# Editing a minibinder against a BrnT family toxin

The target, a bacterial BrnT family toxin: MELVFEWDPEKERENIEKHGVDFEAAERIFFDYCRMERYDDDSSEDEDRWQTMGEFDDVLFVVFTERGNAIRIISARIAEPFERRIYYGNSETHGWQRVNP

The starting binder, 92 residues long: MLRFGELIAAVESGRAREILARMRREMEASVAELEPEEREFVRPVIEAAKRLIEKIVREPSPPRQDLEQLYSIYQHLVRFAEFAREERAARQ

The predicted pose of the binder on its target:
Amino acid sequence: MELVFEWDPEKERENIEKHGVDFEAAERIFFDYCRMERYDDDSSEDEDRWQTMGEFDDVLFVVFTERGNAIRIISARIAEPFERRIYYGNSETHGWQRVNP
Amino acid sequence: MLRFGELIAAVESGRAREILARMRREMEASVAELEPEEREFVRPVIEAAKRLIEKIVREPSPPRQDLEQLYSIYQHLVRFAEFAREERAARQ
Repeated sequence: MELVFEWDPEKERENIEKHGVDFEAAERIFFDYCRMERYDDDSSEDEDRWQTMGEFDDVLFVVFTERGNAIRIISARIAEPFERRIYYGNSETHGWQRVNP
Repeated sequence: MLRFGELIAAVESGRAREILARMRREMEASVAELEPEEREFVRPVIEAAKRLIEKIVREPSPPRQDLEQLYSIYQHLVRFAEFAREERAARQ
């Protein structure tokens, strides 16, 4: 199945200024076999938002939503050390689940 | 560690079996470094690597998505071994 990605270019510009990460890098982590994701209860008011962690040079933390068959990238940053430990660990803590259990 | 571009180049030039054997050896070396508990943790990832290599070897023109998935697994196992080593050192 082919994934389709979209994003707001202005959000990407802000994200690069804040975090040094562009959304093309964020797109790449969706092909990480070991990617994990979690529903974002705090941000899911008007539409469902998800948090995901995956690796493409660095472990990235990405917030996204689904729009039909497209993945809409909202923000992306390098994972914090404790998040990296969750990503590499055998931890199903804090609601994280592997996309390929 | 092998770069993704090297994998692609090898497959395109008909050297898929050679490059896959190298990747397998590097993943096996990384897995050999792991403690039993750590190895059990990544067992599903190891099994996925075996299945993907078998699939790719049988295909004349493997889908790029399969090569991307194999590379992500390879990278994960190599970096997981490094991460596990660092974590053990930090507990001393």

The binder meets the toxin mainly through its third and fourth helices. The target's site includes a loop carrying Y33 and C34, an acidic stretch around E55 and D57, and a helix bearing R85, Y87 and Y88. All structures and binding effects here come from computer modelling, not measurement.

Each step edits the parent sequence, meaning the best design so far.

## E68->M

Binder E68, on helix 4, only grazes target F31. What does methionine do here?

It brings a large predicted gain and joins the parent sequence. M68 nestles against target R28, F31 and F56, while binder Q65 and S72 pick up contacts nearby. A flexible nonpolar chain probably suits this aromatic patch better than a carboxylate.

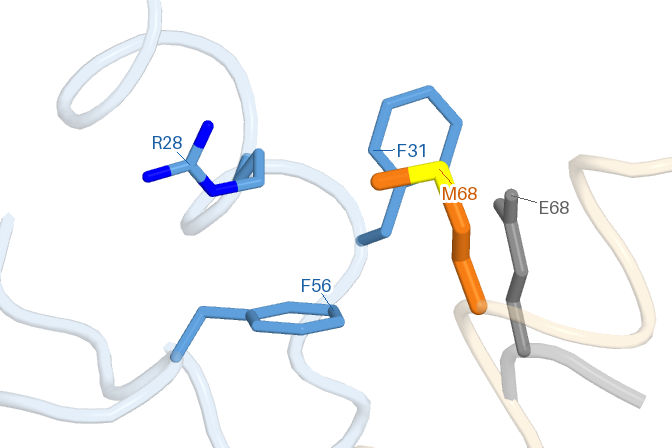
E68->M with target R28, F31 and F56; the old side chain is gray, the new one orange and the target's residues blue. Each close-up shows one of several predicted models, with close polar atoms joined by dashes; only those that persist from model to model count as bonds in the text.

## F4->Y

On helix 1, binder F4 rests against target F56. Does adding a hydroxyl matter?

Predicted binding is essentially unchanged, so the parent sequence stands. Y4 still meets F56, suggesting that the ring makes the contact and the hydroxyl adds little.

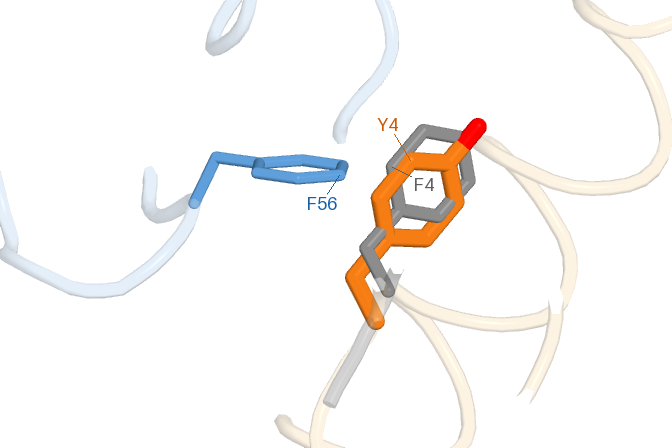
F4->Y beside target F56.

## M68->Y

Binder M68 touches target R28, F31 and F56. How does an aromatic side chain compare?

Tyrosine is predicted to impair binding. It keeps F31 and F56 but misses R28, perhaps because a rigid ring follows this surface less closely.

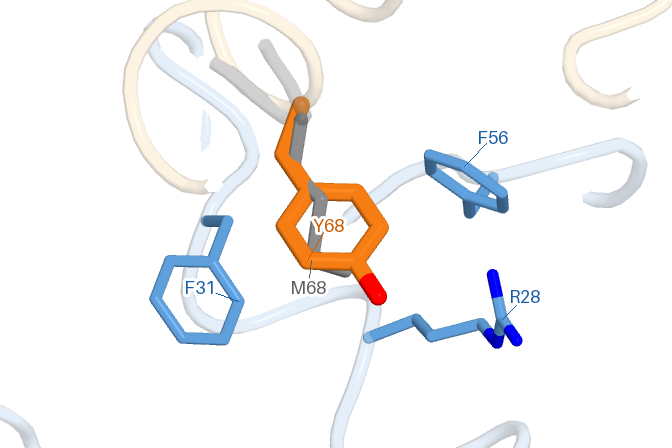
M68->Y with target R28, F31 and F56.

## I73->Y

Binder I73, on helix 4, lies against target Y33. What happens when it too becomes tyrosine?

The result is a large predicted loss. Y73 still touches Y33, but binder V45 and A48 part from target C34 and Y33, respectively. The bulky ring may wedge helix 3 away from the loop.

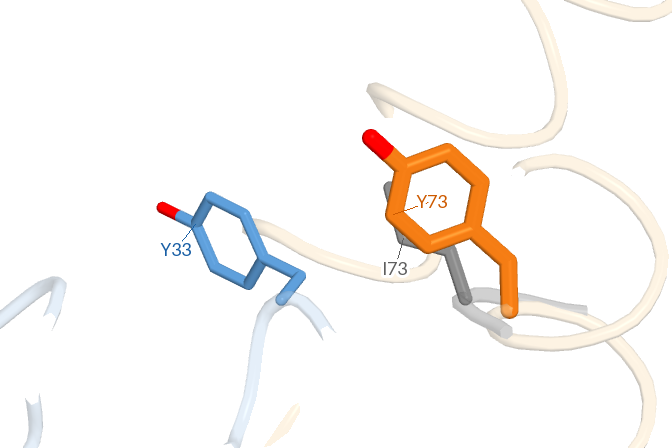
I73->Y beside target Y33.

## F41->I

From helix 3, binder F41 covers target G89 and N90. What follows from trading its ring for isoleucine?

Binding is expected to stay about level, and F41 remains. I41 reaches only G89, and binder M68 slips off target R28, but neither change appears costly here.

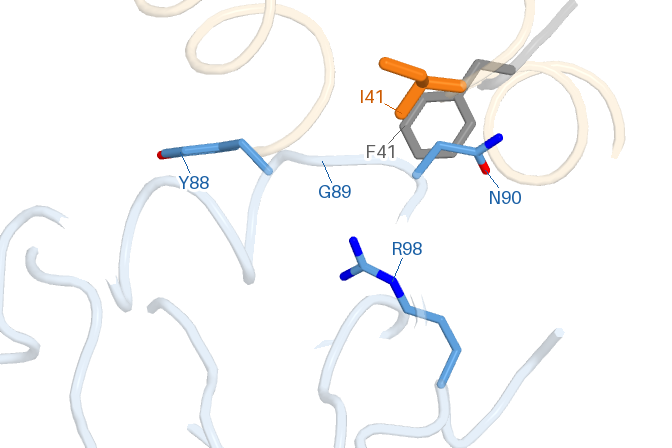
F41->I with target Y88, G89, N90 and R98.

## F83->L

Binder F83, on helix 4, leans on target R85 and Y88. How does leucine fare?

This design is expected to be a much weaker binder. L83 retains only Y88, and binder E87 loses its salt bridge to target R85. An aromatic face probably supports the arginine better than a shorter aliphatic chain.

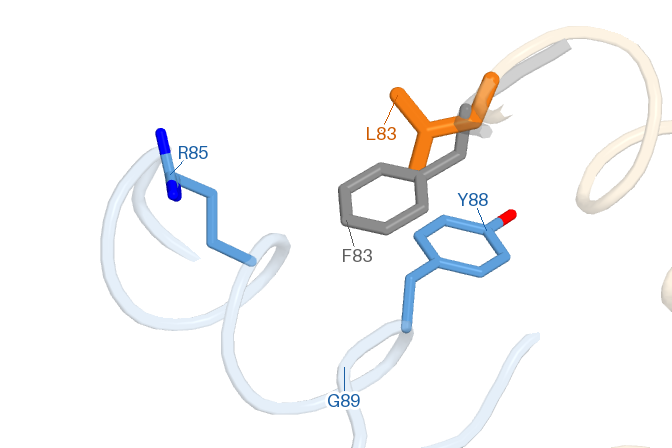
F83->L with target R85, Y88 and G89.

## P44->M/F80->M

Binder P44 on helix 3 brushes target Y33, and binder F80 on helix 4 now only skims target Y88. What if both become methionine?

A large predicted loss follows. M44 finds target P101, while M80 stays marginal against Y88. Among other shifts, binder S72 loses its hydrogen bond to the backbone of target F31. The effects of the two edits cannot be separated.

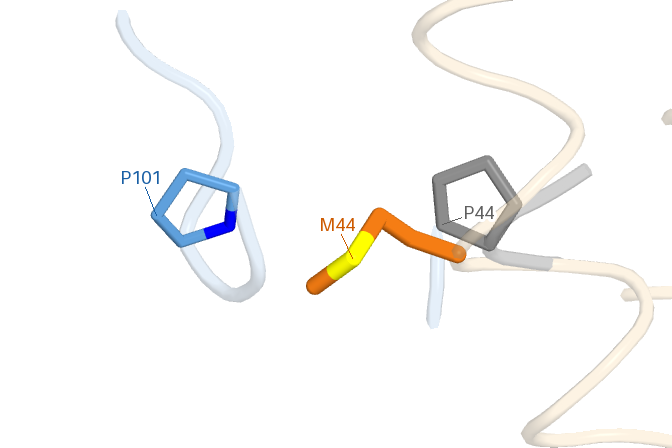
P44->M beside target P101.

## Q75->Y

Binder Q75, on helix 4, touches target E55 and hydrogen-bonds to the backbone of target D57. What does tyrosine change?

It is predicted to impair binding, although Y75 keeps these interactions and adds packing against D57. Binder R79 loses its own bond to that backbone, so the ring may be crowding its neighbor.

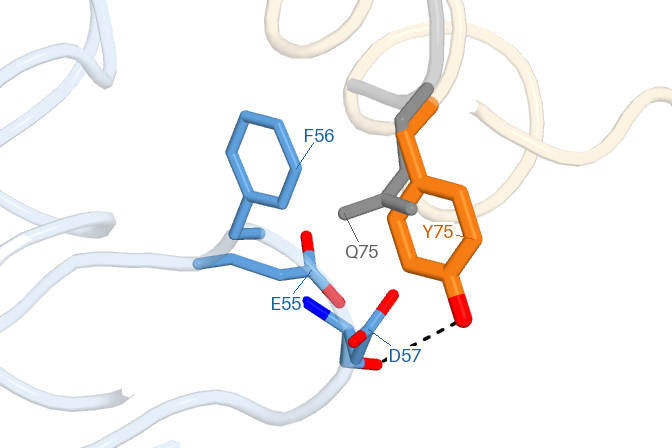
Q75->Y with target E55, F56 and D57.

## P44->V/I73->F

Target Y33 contacts binder I73 and, faintly, binder P44. What comes of valine at 44 and phenylalanine at 73?

The pair gives a predicted loss. Both new residues touch Y33, yet binder V45 and A48 again lose their hold on the loop. The resemblance to I73->Y suggests that a ring at 73 is too bulky, though valine may contribute.

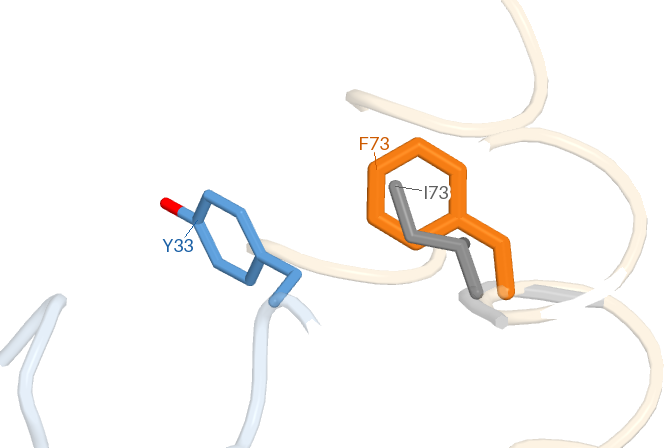
I73->F beside target Y33.

## S72->V

Binder S72, on helix 4, sits against target D32 and hydrogen-bonds to the target backbone at F31 and Y33. How does valine behave there?

Predicted binding falls sharply. V72 touches target D32 and F56 but has no hydroxyl for those bonds, which probably leaves backbone groups without a partner.

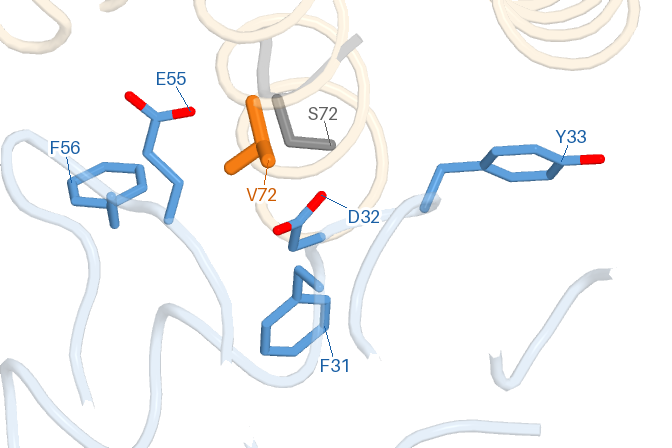
S72->V with target F31, D32, Y33, E55 and F56.

## I8->A/A48->E

Binder I8, on helix 1, has no lasting target contact, while binder A48, on helix 3, touches target Y33. What do alanine at 8 and glutamate at 48 do together?

They are predicted to improve binding, and both enter the parent sequence. E48 still touches Y33 and A8 stays out of steady contact. The contacts do not explain the gain, and neither edit can take the credit alone.

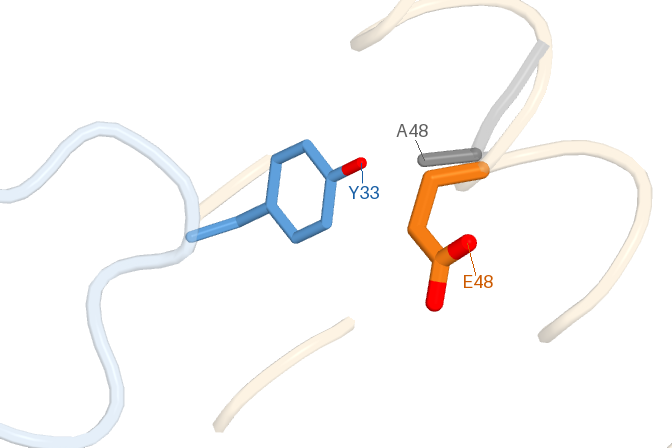
A48->E beside target Y33.

## F83->L

In the new parent sequence, binder F83 still meets target R85 and Y88. What does leucine do in this background?

It is again a predicted loss, though a smaller one. L83 keeps Y88 and gives up R85 as before, supporting the idea that the arginine favors a ring.

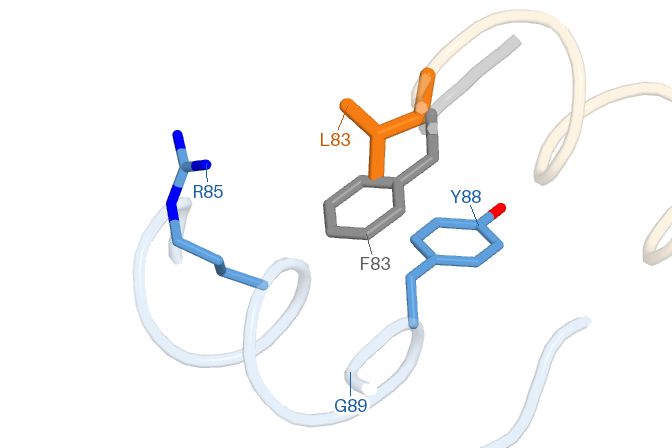
F83->L with target R85, Y88 and G89.

## R3->L/M68->Y

Binder R3 lies in a loop without steady target contact, and binder M68 spans target R28, F31 and F56. What if leucine at 3 accompanies tyrosine at 68?

The variant is expected to be a weaker binder. L3 gains no contact, Y68 again misses R28, and binder S72 loses its bond to target Y33. Given its earlier result alone, tyrosine is the likelier cause.

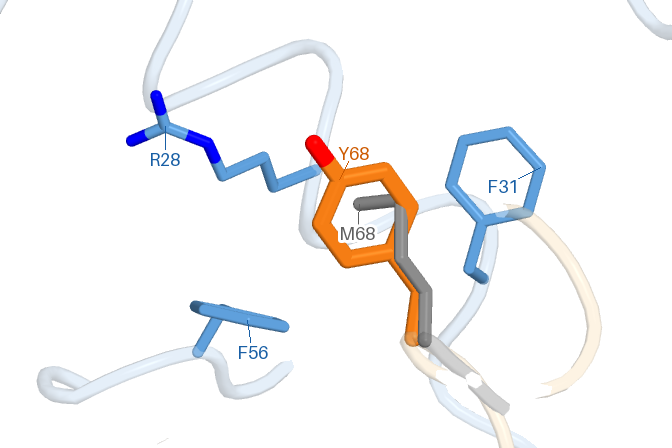
M68->Y with target R28, F31 and F56.

## Q75->S

Binder Q75 reaches target E55 and the backbone of target D57. What does shortening it to serine do?

The edit is predicted to impair binding. S75 bonds to the backbone of target F56 instead, and binder R79 leaves target Y88. With tyrosine also disfavored, glutamine seems to offer reach without excess bulk.

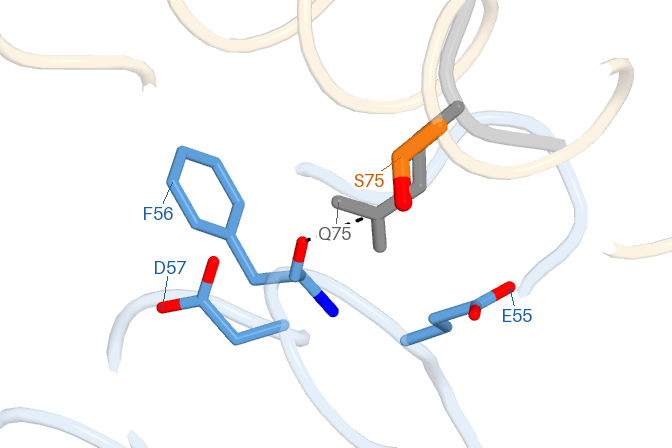
Q75->S with target E55, F56 and D57.

## Q69->Y/H76->I

On helix 4, binder Q69 touches target Y33, while binder H76 fits against target C34, Y87 and Y88, hydrogen-bonding to Y87. How do tyrosine at 69 and isoleucine at 76 compare?

Together they cause a large predicted loss. Y69 shifts to target F31, and I76 keeps only C34. Losing histidine's ring and hydrogen bond is a plausible cause, though neither edit is tested alone.

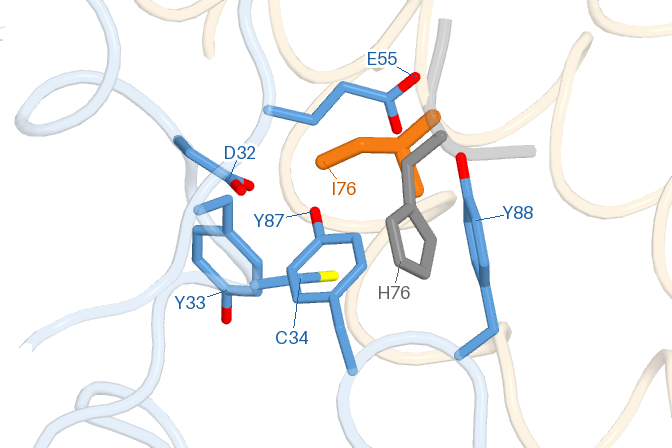
H76->I with target residues including C34, Y87 and Y88.

## F80->N

Binder F80 makes only glancing contact with target Y88. What happens with a small polar residue in its place?

Asparagine is predicted to impair binding severely. N80 likewise skims Y88, while binder F41 loses target G89 and binder M68 loses target R28. Direct contact at 80 does not explain this; the ring may brace the binder's own helices.

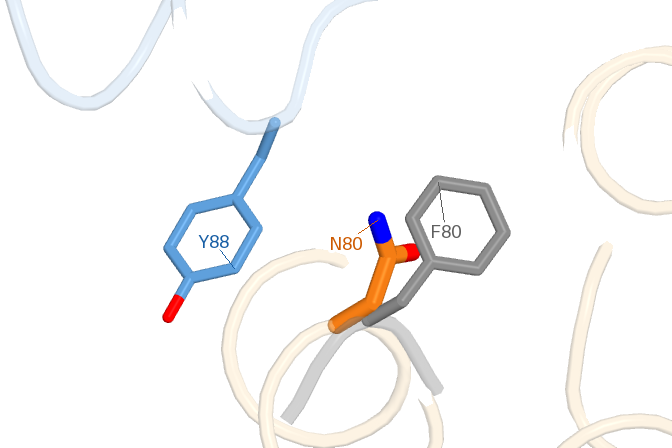
F80->N beside target Y88.

## Q69->M/S72->M

Binder Q69 meets target Y33, and binder S72 bonds to the target backbone at F31 and Y33. What do methionines at both positions bring?

The outcome is a predicted loss. M69 hardly reaches target F31. M72 contacts target F31, D32 and F56, while binder M68 loses F56. The added packing apparently cannot replace serine's hydrogen bonds, though the edit at 69 may also matter.

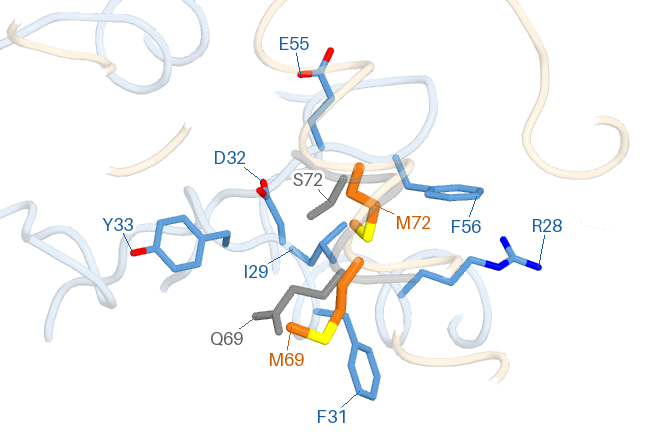
Q69->M/S72->M with target residues including F31, D32, Y33 and F56.

## The resulting design

The best design carries I8->A/A48->E/E68->M. It is expected to be a much stronger binder than the start, and its interface is modelled with confidence.

Its sequence: MLRFGELAAAVESGRAREILARMRREMEASVAELEPEEREFVRPVIEEAKRLIEKIVREPSPPRQDLMQLYSIYQHLVRFAEFAREERAARQ

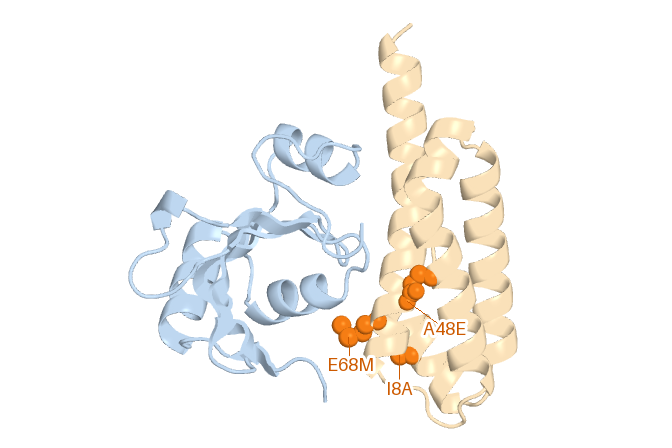
The final complex, with the target pale blue, the binder pale orange and side chains that differ from the start as orange spheres.

## What this target wants

The predictions favor an interface carried by binder helix 4. Position 68 does best with flexible, nonpolar methionine against target R28, F31 and F56. Position 72 favors a small hydroxyl for the target's loop backbone, and 73 a compact aliphatic chain against target Y33.

Further along, the favored design keeps binder Q75 and positively charged R79 at target E55 and D57, binder H76 bonded to target Y87, and a ring at 83 against target R85 and Y88. Binder F80 is preferred despite its scant contact. The binder's A8 and E48 are supported only as a pair, while positions 4 and 41 tolerate the replacements tried.

The predictions argue against rings at binder positions 68, 73 and 75, against removing them at 80 and 83, and against trading the hydrogen bonds at 72, and probably 76, for nonpolar packing.